Fitting a minibinder to a DUF3617 family protein

A phenylalanine sits in a loop of our target, a DUF3617 family protein from unclassified Gammaproteobacteria, and offers its ring to an approaching binder. The site around it is largely hydrophobic, with a glutamate a few places along the chain. The starting design is a helical minibinder of 65 residues. Every structure and every verdict on binding here comes from computation, with no experiment behind it.

Target sequence: MMKKSLLGATFLLAANLAWADAVITLPTQGFVDPCQSAQGAWSGRGRVTTEIMGMPIDCVYHGEAQVPYIAESGELSMDIQMTKESGFCPEGKSFSVHGTCRNGKLHLEVEDANINGTVSADGRSADLSGTVGVDVLGQYVIANIESMHLRKK

Starting binder: GKNMRLTEEQKRQVEVFARIYFRKNPGASPEEFLEELGLYVSDLMANPESRRQMRAIAARVKREL

In silico complex, binder last:
Amino acid sequence: MMKKSLLGATFLLAANLAWADAVITLPTQGFVDPCQSAQGAWSGRGRVTTEIMGMPIDCVYHGEAQVPYIAESGELSMDIQMTKESGFCPEGKSFSVHGTCRNGKLHLEVEDANINGTVSADGRSADLSGTVGVDVLGQYVIANIESMHLRKK
Amino acid sequence: GKNMRLTEEQKRQVEVFARIYFRKNPGASPEEFLEELGLYVSDLMANPESRRQMRAIAARVKREL
Repeated sequence: MMKKSLLGATFLLAANLAWADAVITLPTQGFVDPCQSAQGAWSGRGRVTTEIMGMPIDCVYHGEAQVPYIAESGELSMDIQMTKESGFCPEGKSFSVHGTCRNGKLHLEVEDANINGTVSADGRSADLSGTVGVDVLGQYVIANIESMHLRKK
Repeated sequence: GKNMRLTEEQKRQVEVFARIYFRKNPGASPEEFLEELGLYVSDLMANPESRRQMRAIAARVKREL
């Protein structure tokens, strides 16, 4: 049986490009990409919803994440443990994902998932949202990550 | 809790999951459904009264399909 994950397919989106050809080059001193504080442990709480045969499913999970390293390029990996707090939904799962964080913007790519977020200016909190395809008792549904708020430990 | 009867909302949720399961697994028993459902609600599955109620719902749904 194939491994199931809350994070799945990779989607590439067109992005607005910032033009860097400015007459004035701002000094980088005093500007620190909050993503570079991502290494370490994070904990948080998220709300995940879906609908199965007309029945709304609304679940709350407690999450722990470990980011062992973030590259200067912004590439990172994340080891995630989720534990259900409420709702008629899976008890929990541990998994690893790969993604990027640049200029405070986080994007996680795995099969059947598109998750984006922002890291606060002080680098100590992050907010995520997106979609993930999941199997529920053999039925594939699209679940919405309505909100996931993380705090650095 | 020792008094772990299902709420009405939980009963509806069990019914929906049973319909999904038995449509995809028409030869399965209520016990097989409960084993699979236990991956989602292990605390309710561990309580004898809740388990009895879930099994009764599964058996009824299977008869109706």

In the starting model, the binder's first helix lies against the target's Ile52, Met53, Met55, Phe88 and the stretch from Val136 to Gln139. The second helix also meets Phe88 and Leu137, and the third begins beside Glu91. Each variant makes one swap in the binder and is compared with the parent, the best design up to that point.

Asp43Ala, in the third helix, ranks worse than the parent. The aspartate lies near the target's Glu91, so removing it might be expected to relieve repulsion between like charges. Yet the variant cannot be placed reliably on the target, and the contacts do not explain why.

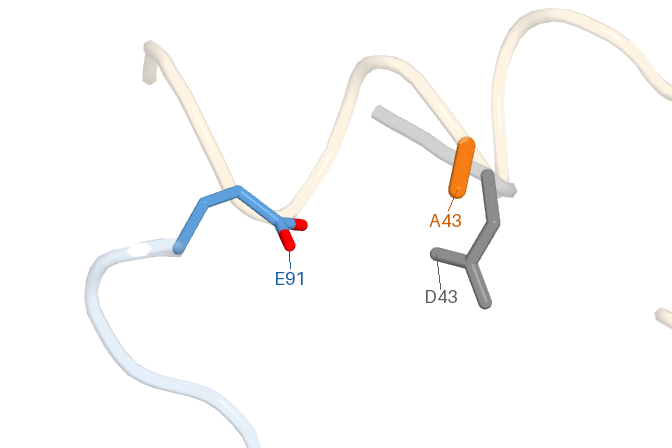
Asp43Ala laid onto the parent's pose near the target's Glu91, with the old side chain in gray, the new one in orange and target residues in blue. These views use one predicted model apiece and draw its polar contacts as dashes; some don't hold up in repeat predictions, and the text doesn't count them.

Tyr40His is a poorer predicted binder. From the second helix, the tyrosine rests against the target's Cys89, Pro90 and Leu137 and hydrogen bonds to the backbone of Leu137, while its own backbone bonds to Lys84. Histidine is shorter and more polar, so it probably cannot span the same surface, though its placement is too uncertain to show this.

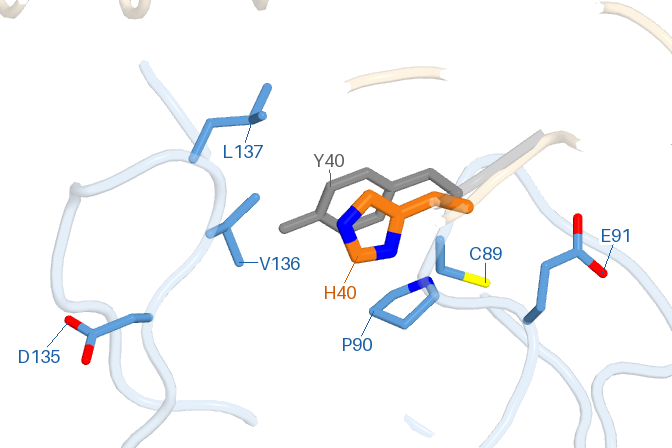
Tyr40His laid onto the parent's pose, with target residues including Cys89, Pro90 and Leu137.

Leu39Pro ranks about level with the parent and is not kept. This leucine in the second helix only grazes the target's Pro90 and Glu91, so there may be little to lose. The model offers no dependable picture of the proline's contacts.

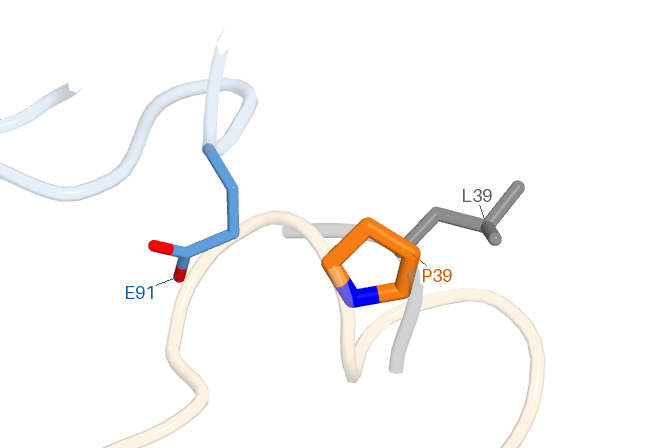
Leu39Pro beside the target's Glu91.

With Phe17Trp, the design ranks worse. The phenylalanine projects from the first helix onto the target's Phe88, Val136 and Leu137, a natural setting for a nonpolar ring. The tryptophan variant has no clear bound arrangement, perhaps because its larger ring system is too bulky for that space.

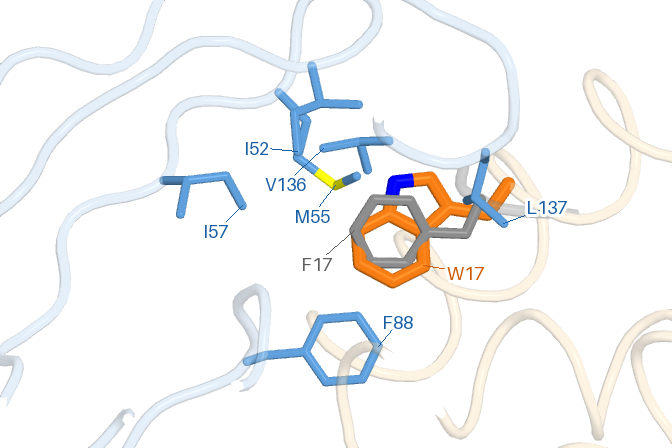
Phe17Trp among the target's Ile52, Met55, Ile57, Phe88, Val136 and Leu137.

Val14Ile also makes a poorer predicted binder. The valine, in the first helix, presses against the target's Phe88. Isoleucine adds just one carbon, which may be enough to crowd that ring, but the modelled complex is too doubtful to confirm a clash.

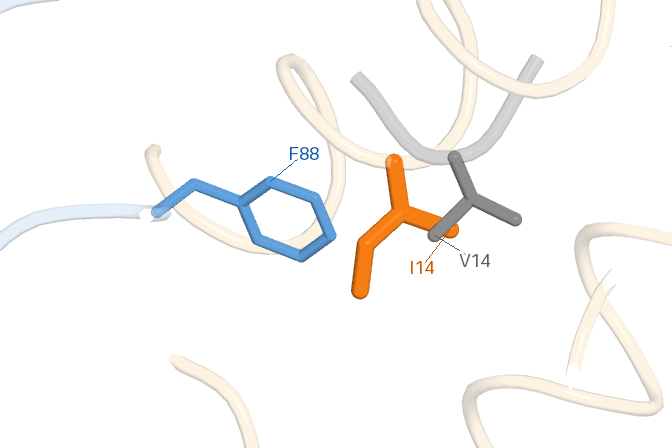
Val14Ile next to the target's Phe88.

Val16Lys ranks worse. From the first helix, valine covers the target's Ile52 and Met55, whereas the lysine variant finds no convincing fit. A likely reason is that a charged group gives up its surrounding water here and gets no opposite charge in return.

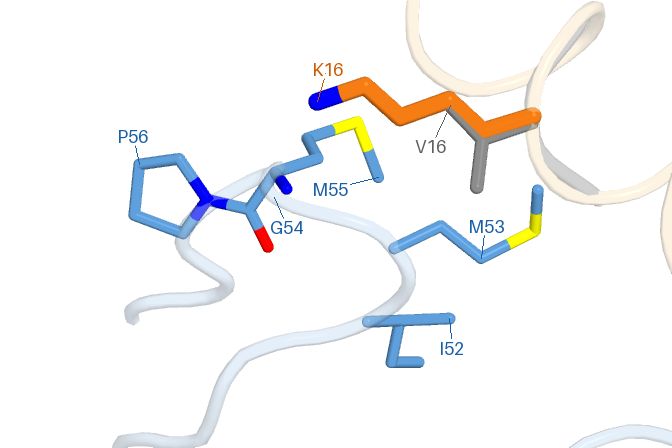
Val16Lys laid onto the parent's pose, along the target stretch from Ile52 to Pro56.

Arg12Leu leaves the ranking essentially unchanged, and the parent stays. The arginine, in the first helix, just brushes the target's Met55. Leucine might seem a better partner for methionine, but the variant's position is uncertain and gives no evidence of a new contact.

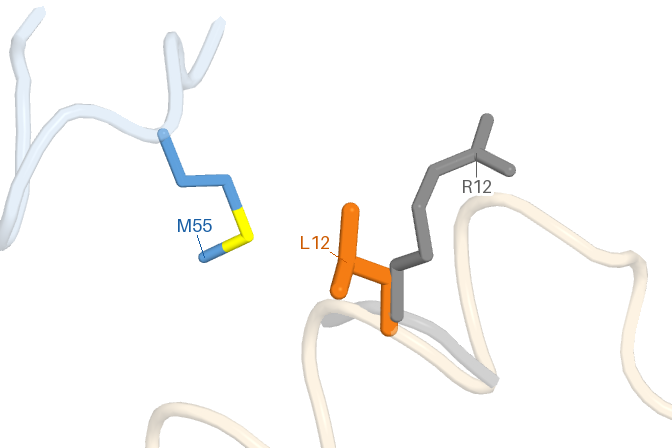
Arg12Leu near the target's Met55.

Ile20Lys is a poorer predicted binder. The isoleucine, further along the first helix, bridges the target's Ile52 and Met53 on one hand and Leu137 and Gln139 on the other. No trustworthy complex emerges with lysine. As at binder position 16, a charge probably suits this mostly nonpolar patch badly.

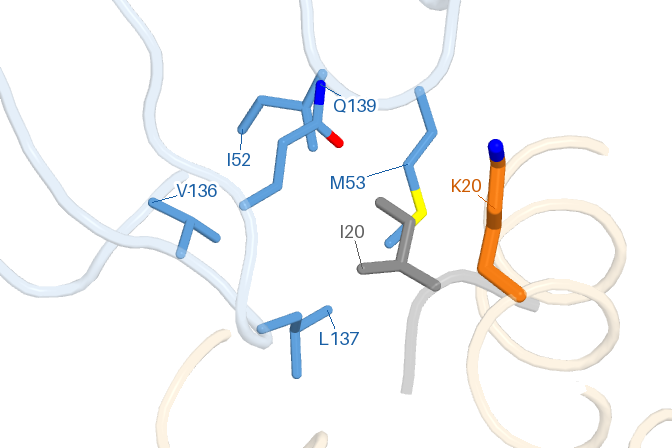
Ile20Lys with the target's Ile52, Met53, Val136, Leu137 and Gln139.

Gly38Lys ranks better and becomes the parent. Neither residue keeps a consistent contact with the target from this spot in the second helix. Elsewhere, however, the binder's Phe17 now reaches the target's Met55, and the binder's Tyr40 reaches Val136. Glycine is flexible and a poor helix former, so replacing it may steady the helix and help seat these rings.

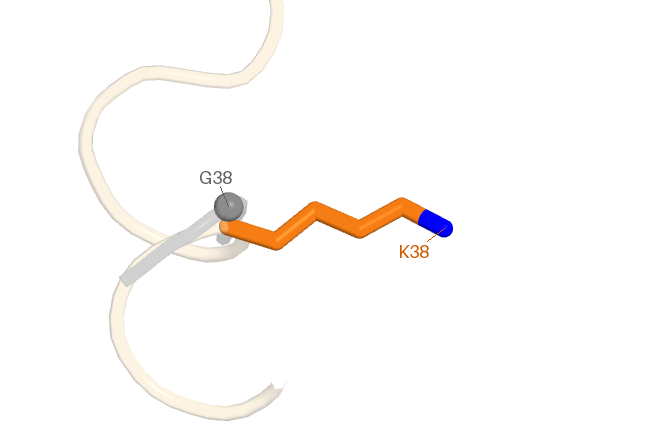
Gly38Lys, with no target residue near enough to draw.

Met45Val, added to that parent, is a better predicted binder and is carried forward. This position in the third helix has no lasting contact with the target before or after the swap. The effect may lie in the binder's own packing, but the interface contacts leave it unexplained.

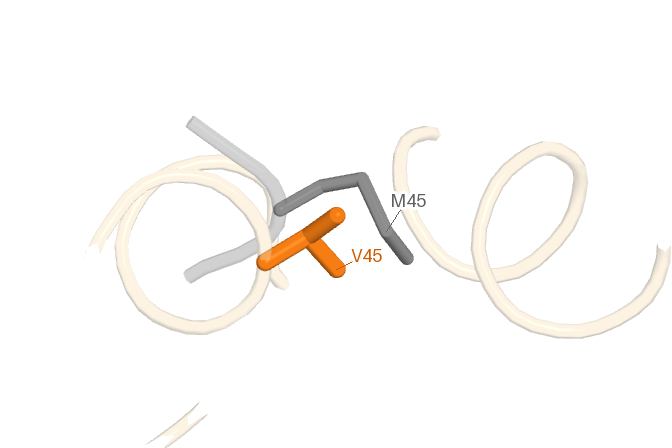
Met45Val, with no target residue within drawing range.

Arg12Lys ranks about the same, so arginine stays. Both side chains are long and positive, and both only skim the target's Met55. Taken with the earlier leucine swap, this suggests a tolerant position at the rim of the interface.

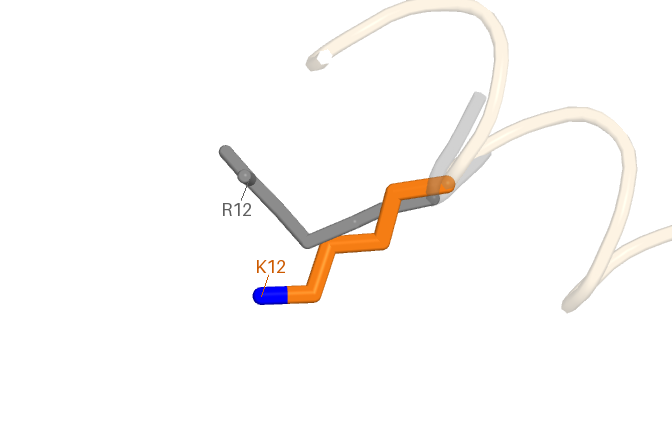
Arg12Lys, with no target residue close enough to appear.

Phe17Met ranks worse. In the current parent, the ring touches the target's Ile52, Met55, Phe88, Val136 and Leu137. Methionine holds on to Phe88, Val136 and Leu137 but loses Ile52 and Met55. Since tryptophan also fares poorly, being hydrophobic seems insufficient here: phenylalanine appears to have the size and shape to join these separate parts of the target.

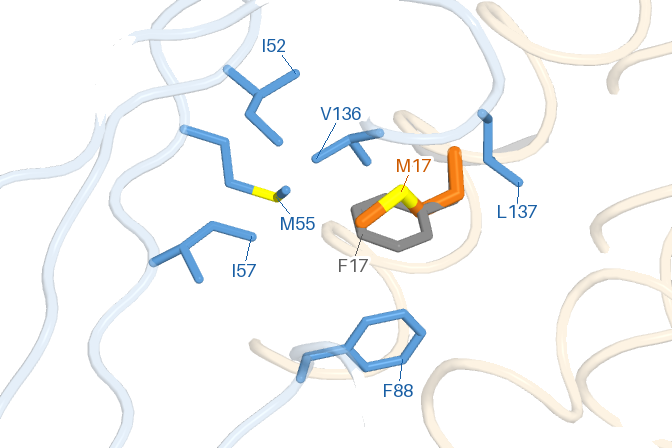
Phe17Met surrounded by the target's Ile52, Met55, Ile57, Phe88, Val136 and Leu137.

Val14Thr yields a better predicted binder, which takes over as parent. Threonine resembles valine in shape, with a hydroxyl replacing a methyl, and it makes only glancing contact with the target's Phe88 where valine sits firmly against it. Alongside the isoleucine result, this hints that less hydrocarbon bulk is preferred beside the ring, although the contacts alone do not establish the cause.

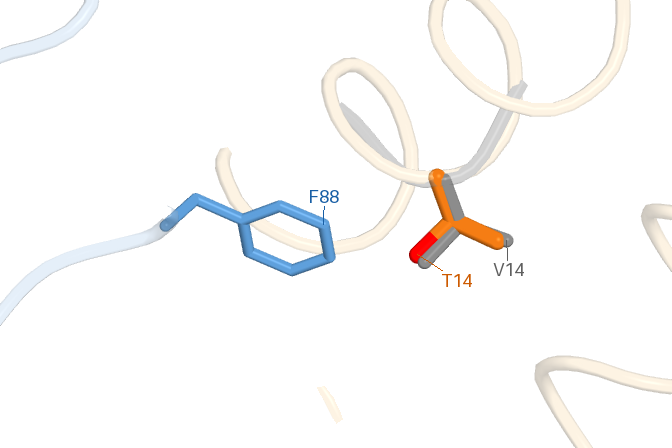
Val14Thr alongside the target's Phe88.

Leu39Pro, tried again on this parent, ranks better and is kept. The leucine's backbone now hydrogen bonds to the backbone of the target's Glu91, and proline preserves that bond. Meanwhile, the binder's Tyr21 and Glu36 lose their packing against the target's Leu137, and the binder's Val41 loses its backbone hydrogen bond to Glu91. Those losses do not explain a gain. Proline's rigidity may favor a useful backbone shape that depends on the intervening swaps, which would fit its neutral result in the starting design.

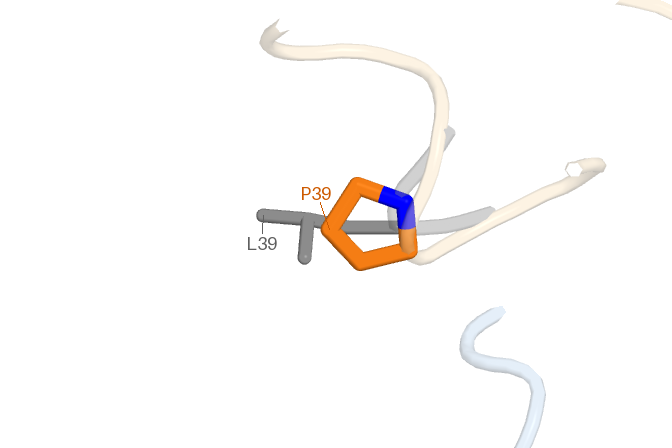
Leu39Pro, with no target residue near enough to be shown.

Lys24Arg makes no real difference to the ranking, and lysine is retained. From the first helix, either residue hydrogen bonds to the backbone of the target's Gly138 and lies against Gly138 and Gln139. Both offer a long arm ending in a hydrogen bond donor, which may be all this spot requires.

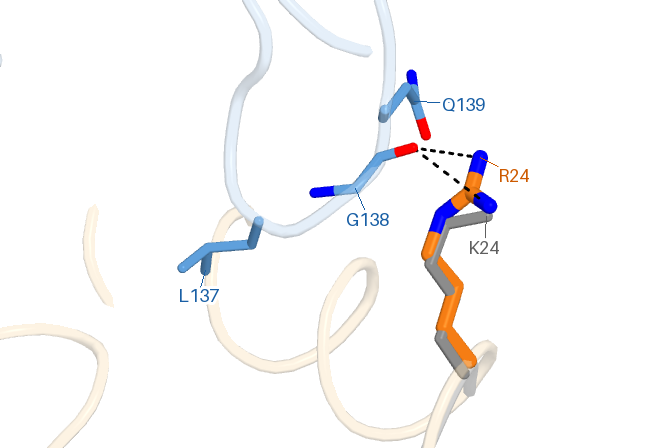
Lys24Arg by the target's Leu137, Gly138 and Gln139.

Lys38Leu ranks on a par with the parent and is not adopted. In this parent the lysine lightly touches the target's Glu91, as does the leucine that replaces it. The binder's Leu44 gains packing against the target's Phe88, to no evident benefit. That an uncharged residue does as well suggests the earlier gain at position 38 owes more to removing glycine than to adding charge.

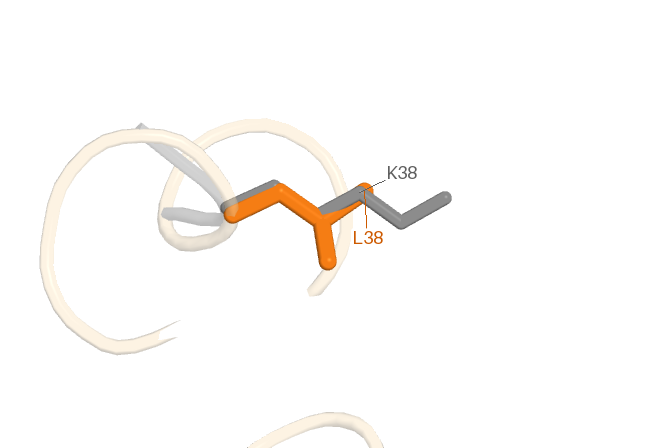
Lys38Leu, with no target residue close enough to include.

The best design combines Val14Thr, Gly38Lys, Leu39Pro and Met45Val. It ranks far better than the starting design, and its interface is predicted with confidence.

Final binder: GKNMRLTEEQKRQTEVFARIYFRKNPGASPEEFLEELKPYVSDLVANPESRRQMRAIAARVKREL

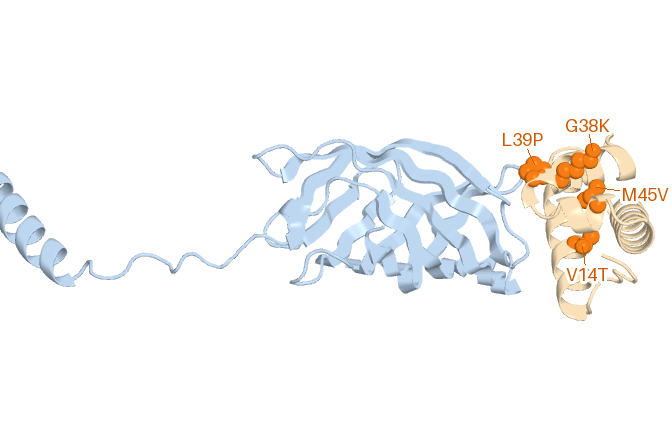
The whole final complex, with the target in pale blue, the binder in pale orange and the side chains that differ from the start as orange spheres.

Against this target, the predictions favor a closely fitted hydrophobic center. On the binder, that means phenylalanine at 17 to link the target's Phe88 with Ile52, Met55, Val136 and Leu137, and tyrosine at 40 to cover Cys89, Pro90, Val136 and Leu137. Branched nonpolar side chains suit binder positions 16 and 20, while the binder's Gln13, Leu37 and Val41, left untested, complete the packing around Phe88. At the polar edges, the models accept lysine or arginine at binder position 24 for the backbone of the target's Gly138. They hold the target's Glu91 through hydrogen bonds from the binder's Pro39 and Ser42, and prefer aspartate to alanine at binder position 43 despite its charge.

The predictions argue against lysine at binder positions 16 and 20, tryptophan or methionine at 17, histidine at 40 and extra bulk at 14. They favor keeping the central contacts and adjusting the binder around them, with threonine at 14, a helix-friendly residue in place of glycine at 38, valine at 45 and, with those in place, proline at 39.